Researcher: The target is immunity protein 8 of a polymorphic toxin system from Sphingomonas. Its site mixes acidic loops with arginines and aromatic rings, so an antibody Fv has to accommodate both charges while covering nonpolar surface.

The target sequence is: MQAELRSLFSSDVDDLRSHAPGEAFCVTLRALIGPSGLPGEESFDFEVCSPDWLAAEVERDVLVSGRFHLFMARFDYEAVERYVAKRVAQATGTDWAEVAAKLARWSRWEFED

The starting Fv, numbered sequentially along each chain, is: VH: EVQLVESGGGLIQPGGSLRLSCAASGLDLDDYHMSWVRQAPGKGLEWVSVIGEFGGTKYADSVKGRFTISRDNSKNTLYLQMNSLRAEDTAVYYCARHDDDQHSWGQGTLVTVSS VL: DIQMTQSPSSLSASVGDRVTITCQASQDIYRFLNWYQQKPGKAPKLLIYDVTNLHTGVPSRFSGSGSGTDFTFTISSLQPEDIATYYCQQTFRKPYTFGQGTRLEIK

Backbone model:
């Protein structure tokens, strides 16, 4: 069984390809991913944030978990898309639970314990 | 037209078990996320459980370990197995479809847990 | 878990009044918020999904706004048939929690 990316979007950003935020940003993305050749999908969420955003966040909260975050200096949707495509291509398994567990290593799976 | 019809509610003593059923028509249950939502008499709505298209499940903390959501695709029926029932489980139980562009609710089935 | 807090818990208004109900999330839920209407003895009915979108057949006097943690539901001109309890629900992350409800009465 092989993962297939169906959609990658943000509810706060209408056009991710043209999105050009300032130096401090954190964009939440939802990837809809399902088994290749079958209908259906599940959500896998992650945030793309700048180091400047993280610095402000740590000052406010003292400690911030890095789980489910990707960090980059400037928002570059094509680089994010390539990263996601690579992770999805590597997500294979005997059933969907195994595939989804591999995706959950870098993203928040909606059915993660 | 989508229809969801709950059944299996009734009066049960604390510690007892019940299985609720939700018969679906107009959709295939395995194509959608399906949920149970409950409402205690005079109280608000409480999300109970969900089953995803690929069999993933989630539960509210108040029911974890006691309730099991499942489905039988051959009968197009959603189930909620309720074990070790408590007085605070007394509620009307709704089955619901929570996909983005379509929301369907059943009419509910009453579960009363009383000595 | 994401807590949803509605305000007020109950209110009375006259026919034709503008009614406003607020909902506050304990964390950012972006635009993943629905509003429901429930009449006594009936199942909940979806009114608004994703903050602003009217569900099919819902009158235009109902509207929603907000994002992030603070959301508002408005009835522009209250009608007698709008007597109900109203709930918000976040749909960002499981468990998909509801607000405690707002009971609306007509004077």
């Amino acid at each position: 069984m092989q993962a297939e990316l169906r959609s990658l979007f943000s509810s706060d950003v209408d056009d991710l390809r043209s999105h050009a935020p300032g130096e401090a940003f954190c964009v939440t993305l939802r990837a809809l991913i399902g088994p290749s050749g079958l209908p259906g999908e599940e959500s896998f969420d992650f945030e793309v944030c700048s180091p400047d955003w993280l610095a402000a966040e740590v000052e406010r909260d003292v400690l911030v978990s890095g789980r489910f975050h990707l960090f980059m200096a400037r928002f570059d949707y094509e680089a994010v898309e390539r990263y996601v495509a690579k992770r999805v291509a590597q997500a294979t398994g005997t059933d969907w639970a195994e595939v989804a567990a591999k995706l959950a290593r870098w993203s928040r799976w909606e059915f993660e314990d | 037209e989508v229809q969801l019809v709950e059944s299996g509610g009734g009066l049960i003593q604390p510690g007892g078990s019940l299985r609720l059923s939700c018969a679906a028509s107009g959709l295939d249950l395995d194509d959608y996320h399906m949920s149970w939502v409950r409402q205690a008499p005079g109280k608000g709505l409480e999300w109970v459980s969900v089953i995803g298209e690929f069999g993933g499940t989630k539960y509210a903390d108040s029911v974890k370990g006691r309730f099991t959501i499942s489905r039988d695709n051959s009968k197009n029926t959603l189930y909620l197995q309720m074990n070790s029932l408590r007085a605070e489980d007394t509620a009307v139980y709704y089955c619901a479809r929570h996909d983005d562009d379509q929301h369907s609710w059943g009419q509910g089935t009453l579960v009363t847990v009383s000595s | 878990d994401i807590q949803m807090t509605q305000s007020p818990s109950s209110l009375s208004a006259s026919v034709g009044d503008r009614v406003t109900i607020t909902c506050q999330a304990s964390q950012d839920i972006y635009r993943f918020l629905n509003w429901y209407q429930q009449k006594p003895g009936k199942a909940p009915k979806l009114l608004i999904y994703d903050v602003t979108n009217l569900h099919t057949g819902v009158p235009s006097r109902f509207s929603g706004s907000g994002s992030g943690t603070d959301f508002t539901f408005t009835i522009s001109s209250l009608q007698p048939e709008d007597i109900a309890t109203y709930y918000c629900q976040q749909t960002f992350r499981k468990p998909y929690t509801f607000g405690q409800g707002t009971r609306l009465e007509i004077k």

Modeller: All structures and binding outcomes here are computed, not measured. Each step is compared with the template, the best design so far.

Researcher: Would heavy-chain G to K at position 56 beat the starting template?

Modeller: Probably not; they are predicted to be even. Glycine only grazes target F111, while lysine lies against W109 and F111, but the extra contact brings no clear gain. The template stays.

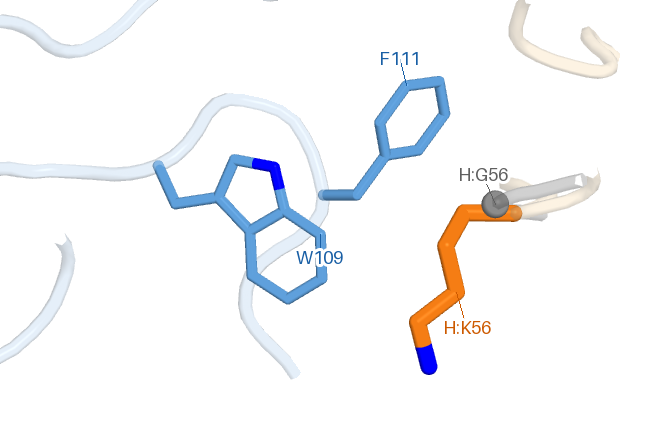
Heavy-chain G to K at position 56 with target W109 and F111; close-ups show the old side chain gray, the new one orange and target residues blue. Dashes in these pictures mark polar contacts in a single prediction; a bond that most other predictions lack is treated as absent in the text.

Researcher: What is the verdict on heavy-chain H to K at position 33 with light-chain K to L at position 94?

Modeller: Tighter, by prediction, and this becomes the template. In CDR-H1, K33 replaces histidine's hydrogen bond to target E110 with a salt bridge. In CDR-L3, L94 gives up lysine's bridge to that same glutamate and rests against E110 and F111. One positive partner plus a nonpolar neighbour may suit this patch, though neither substitution can be credited alone.

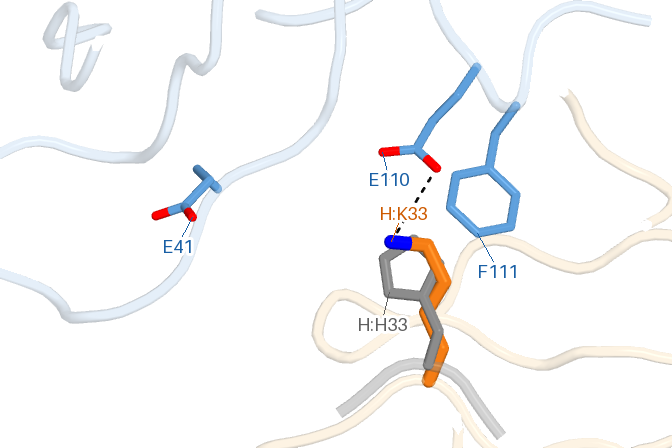
Heavy-chain H to K at position 33, with target E41, E110 and F111.

Researcher: Which way do light-chain R to I at position 31 and F to I at position 92 push binding?

Modeller: Sharply downward in the prediction, so both are dropped. Position 31 only brushes target S11 either way. I92 keeps the backbone hydrogen bond to target R30 but loses the ring's packing against it. That loss, or the removal of a positive charge facing an acidic target, could be responsible.

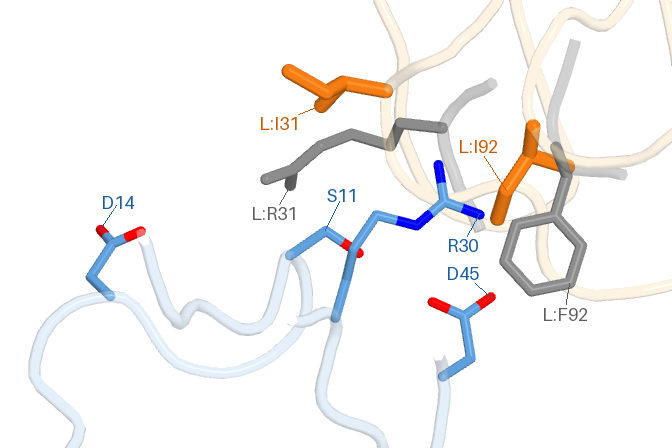
Light-chain F to I at position 92 and R to I at position 31, with target S11, D14, R30 and D45.

Researcher: How would light-chain R to H at position 31 with R to D at position 93 fare?

Modeller: Likely worse than the template, which stays. H31 loses the faint contact with target S11. Light-chain R93 forms a salt bridge with target D45 and lies against the like-charged R108; aspartate bridges to R108 instead. That looks like a repair, but it sacrifices the D45 pairing and the packing, which may matter more.

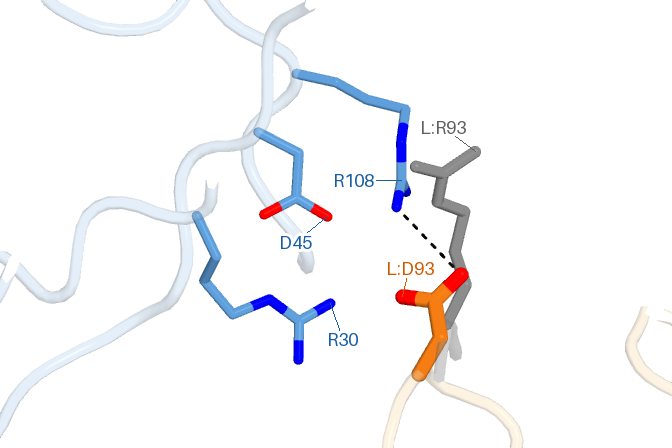
Light-chain R to D at position 93, with target R30, D45 and R108.

Researcher: Would heavy-chain V to W at position 50 with F to R at position 54 beat the template?

Modeller: Probably not; it is predicted to fall far short and is discarded. The variant has no reliable docked arrangement, so its contacts are unknown. In the template's CDR-H2, V50 just reaches target F111, and F54 nestles against P35, G40, E41, E42 and W96. Tryptophan may crowd the interface, or arginine may be a poor replacement for that flat, nonpolar ring.

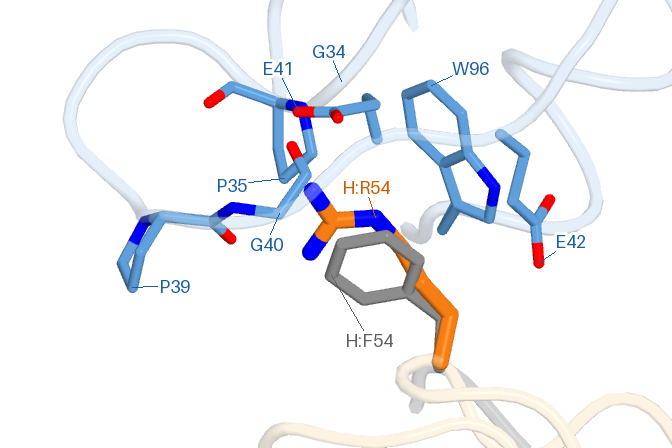
Heavy-chain F to R at position 54, laid onto the earlier design's pose, with target P35, G40, E41, E42 and W96.

Researcher: Is light-chain Y to N at position 96 tighter, looser or the same?

Modeller: About the same, as modelled, so tyrosine stays. It only skims target E110, and the shorter asparagine makes no lasting contact, suggesting that the ring contributes little.

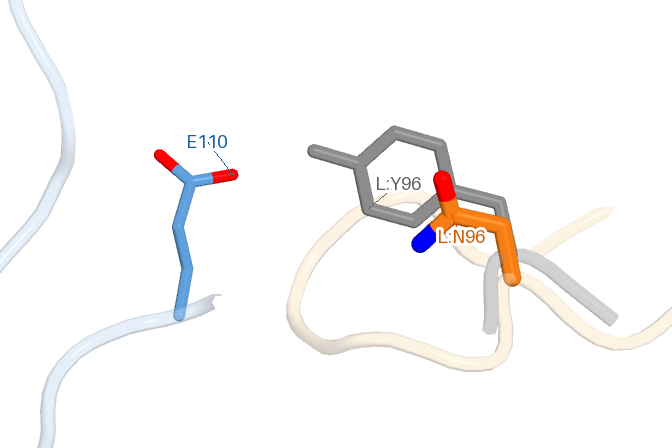
Light-chain Y to N at position 96, with target E110.

Researcher: In which direction does heavy-chain G to M at position 52 move binding?

Modeller: Steeply downward by prediction, and the complex can no longer be placed with confidence. Glycine sits at the edge of target F111, and I infer that there is too little room for a long side chain. Glycine stays.

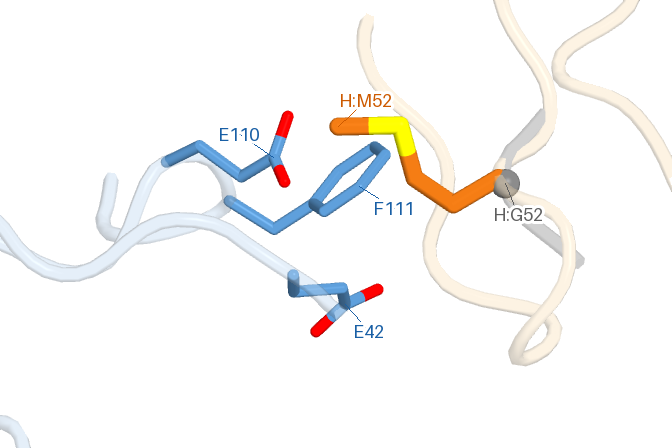
Heavy-chain G to M at position 52, laid onto the earlier design's pose, with target E42, E110 and F111.

Researcher: How would the binder fare with heavy-chain G to H at position 56 and light-chain Y to H at position 30?

Modeller: Likely far better, and both enter the template. H56 lies against target A97, W109 and F111, where glycine offers almost nothing. In CDR-L1, H30 keeps tyrosine's hydrogen bond to target T28 and adds one to D12, while giving up packing on S11. Nearby, light-chain R31 settles against S11 and F32 against F9, though F92 loses its packing on target R30. Histidine's compact, polar ring plausibly suits both places, but their shares of the gain are unresolved.

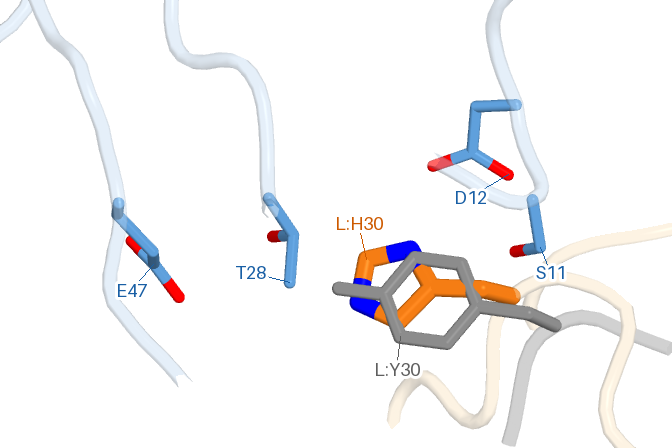
Light-chain Y to H at position 30, with target S11, D12, T28 and E47.

Researcher: Would heavy-chain G to S at position 52 with E to V at position 53 beat that template?

Modeller: Probably not; the prediction puts them level, so neither is kept. S52 hydrogen-bonds to target E42 and touches F111. V53 removes a negative charge near E42 but loosens the contact with G40. Heavy-chain H56 and light-chain Y96 gain hydrogen bonds, while heavy-chain K33 slips off F111, so gains and losses may cancel.

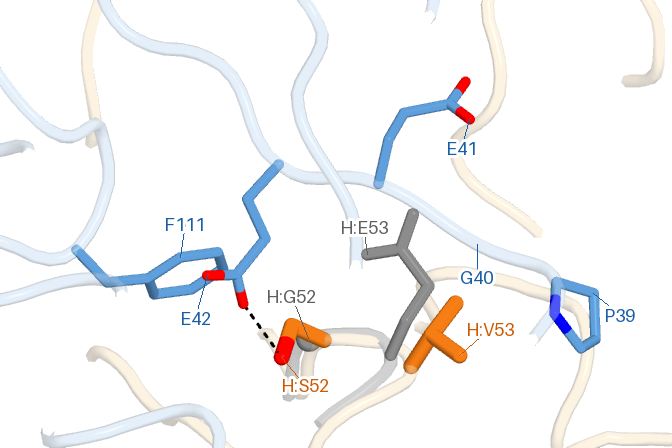
Heavy-chain E to V at position 53 and G to S at position 52, with target P39, G40, E41, E42 and F111.

Researcher: What is the verdict on light-chain F to Y at position 32?

Modeller: The same predicted binding, and phenylalanine stays. Tyrosine still covers target S11 and R30 but loses F9, and its hydroxyl finds no hydrogen-bond partner on the target.

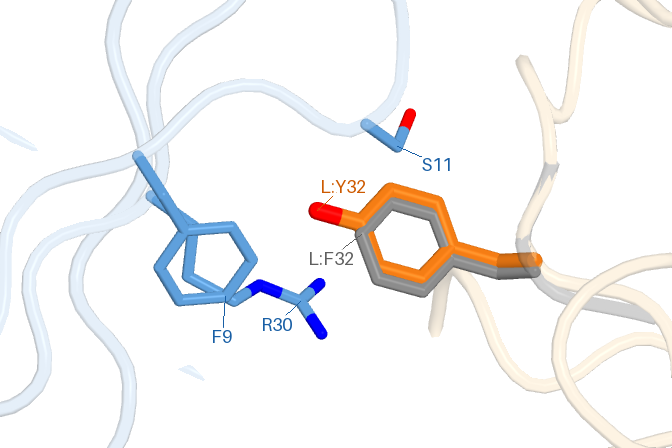
Light-chain F to Y at position 32, with target F9, S11 and R30.

Researcher: Where do heavy-chain D to N at position 31 and light-chain F to L at position 32 take binding?

Modeller: Downward in the model, so both are set aside. Heavy-chain position 31 hardly reaches target P39 in either form. L32 keeps S11 but loses F9 and R30. Leucine is the likelier cause, since it lacks a flat face to lay against arginine.

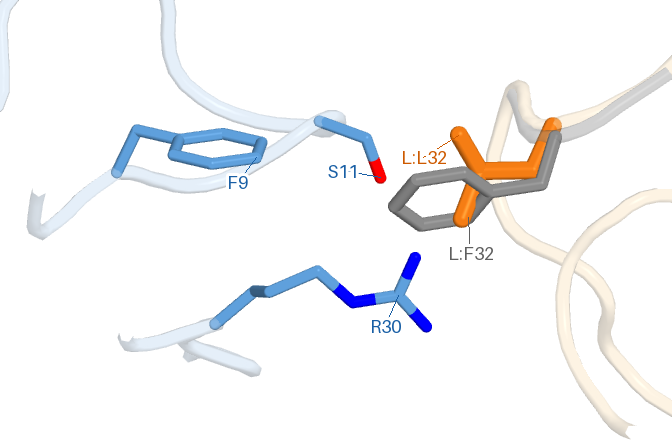
Light-chain F to L at position 32, with target F9, S11 and R30.

Researcher: How would light-chain R to K at position 31 fare?

Modeller: Likely on par with the template, which keeps arginine. Lysine retains the positive charge and the packing against target S11, and losing the backbone hydrogen bond there has no evident cost.

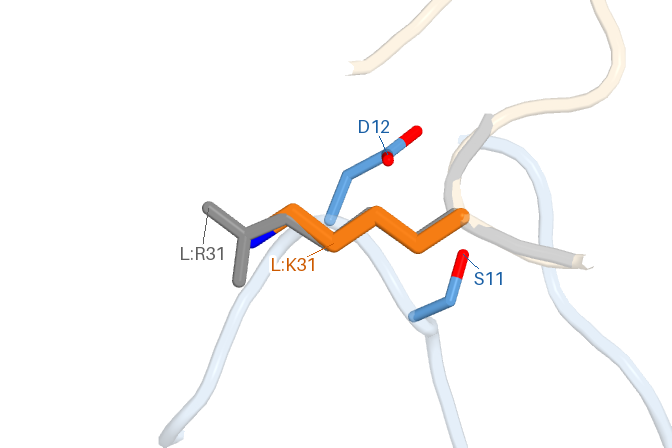
Light-chain R to K at position 31, with target S11 and D12.

Researcher: Would light-chain R to S at position 93 beat the template?

Modeller: Probably not; it is predicted to fall short, so arginine remains. Serine removes the like charge beside target R108 and hydrogen-bonds to it, but loses the packing. As with aspartate, a short side chain seems unable to replace arginine's broad contact and its reach toward target D45.

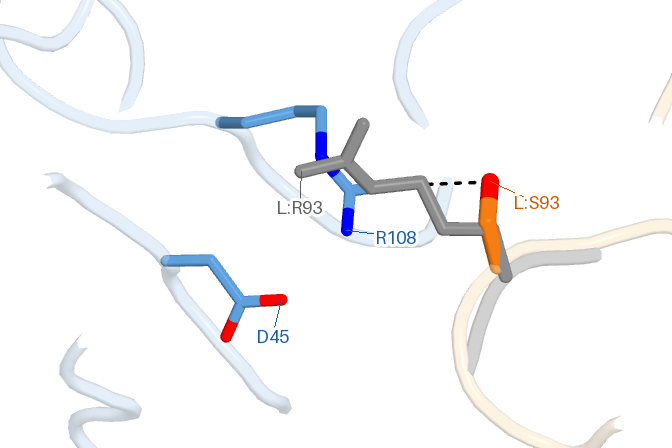
Light-chain R to S at position 93, with target D45 and R108.

Researcher: Tighter, looser or the same for heavy-chain K to H at position 33 with light-chain F to W at position 32?

Modeller: Looser, by prediction, and neither is adopted. W32 touches target F9, S11 and R30 just as phenylalanine does, whereas H33 trades the E110 salt bridge for a hydrogen bond and packing. That points toward the lost charge, although tryptophan's bulk may also count.

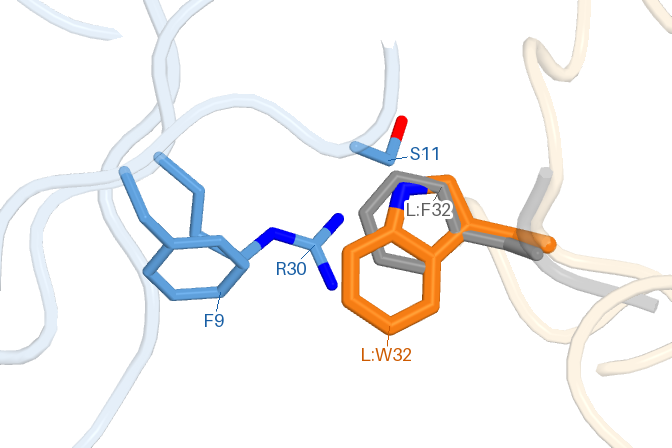
Light-chain F to W at position 32, with target F9, S11 and R30.

Researcher: In which direction does light-chain Y to R at position 96 push binding?

Modeller: Upward, as computed, giving a new template. Tyrosine's marginal contact with target E110 disappears and arginine holds no steady contact, so direct contacts do not explain the gain. Heavy-chain K33 does add a hydrogen bond to the backbone of target E41. Since neutral asparagine makes no clear difference here, positive charge near the acidic loops may be what helps.

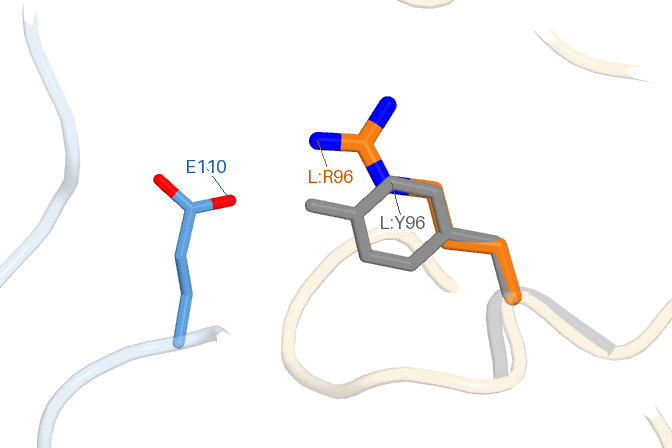
Light-chain Y to R at position 96, with target E110.

Researcher: How would heavy-chain G to S at position 52 fare on its own?

Modeller: Likely level with the template, so glycine stays. Serine touches target F111, and both it and heavy-chain H56 hydrogen-bond to E42. However, heavy-chain K33 loses its E110 salt bridge, H56 leaves A97, and light-chain R31 loses its backbone bond to S11. A small side chain apparently fits but only exchanges contacts.

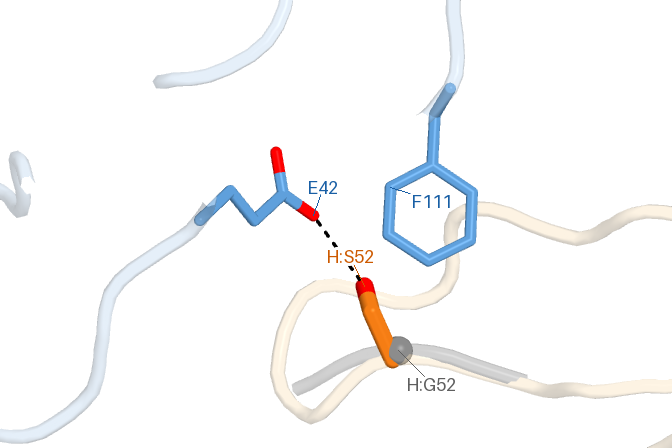
Heavy-chain G to S at position 52, with target E42 and F111.

Researcher: Would heavy-chain D to Y at position 100 with light-chain F to Y at position 32 beat the template?

Modeller: Probably not; they are expected to be even, and the template stands. Position 100, in CDR-H3, has no persistent target contact with either residue. Y32 again loses target F9, and light-chain R31 loses its backbone bond to S11, without a clear penalty.

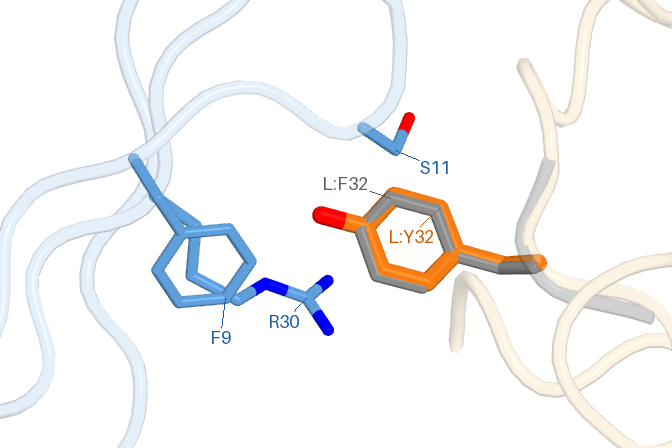
Light-chain F to Y at position 32, with target F9, S11 and R30.

Researcher: Which design is best overall?

Modeller: The one carrying heavy-chain K33 and H56 with light-chain H30, L94 and R96. It is predicted to bind far better than the start, with a confidently modelled interface.

Its sequence is: VH: EVQLVESGGGLIQPGGSLRLSCAASGLDLDDYKMSWVRQAPGKGLEWVSVIGEFGHTKYADSVKGRFTISRDNSKNTLYLQMNSLRAEDTAVYYCARHDDDQHSWGQGTLVTVSS VL: DIQMTQSPSSLSASVGDRVTITCQASQDIHRFLNWYQQKPGKAPKLLIYDVTNLHTGVPSRFSGSGSGTDFTFTISSLQPEDIATYYCQQTFRLPRTFGQGTRLEIK

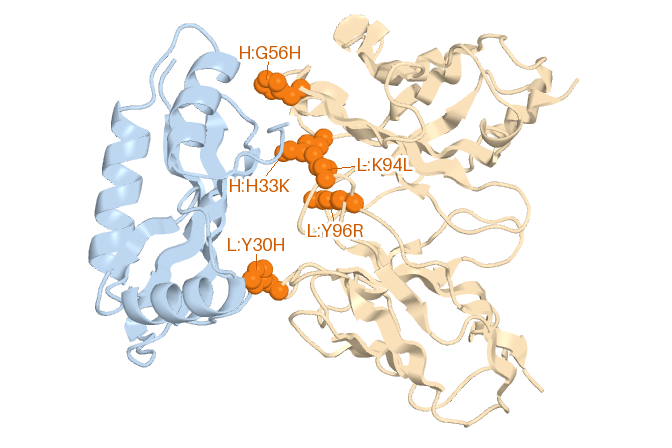
The whole final complex, with the target pale blue, the binder pale orange and side chains that differ from the start as orange spheres.

Researcher: What does this target want from a binder?

Modeller: The predictions favor positive charge around target E110, with heavy-chain K33 as its direct partner and light-chain R96 nearby. Target F111 is enclosed by heavy-chain K33, V50, H56 and K58 and the nonpolar light-chain L94, while the ring of heavy-chain F54 covers the patch around target P35 and W96.

On the light chain, they favor hydrogen-bonding H30 against target D12 and T28, arginine or lysine at 31, phenylalanine or tyrosine at 32, and keeping F92 beside target R30. Position 93 does best with arginine, which pairs with target D45 despite the like charges nearby. The support for heavy-chain V50, F54 and H56 and light-chain H30, F92 and L94 comes from paired substitutions, so it is less certain.

The predictions argue against a long side chain at heavy-chain 52, a short one at light-chain 93, and giving up the interface's aromatic rings for aliphatic or charged residues. A new hydrogen bond is not enough reason to keep a substitution, because its neighbours may lose as much as it gains.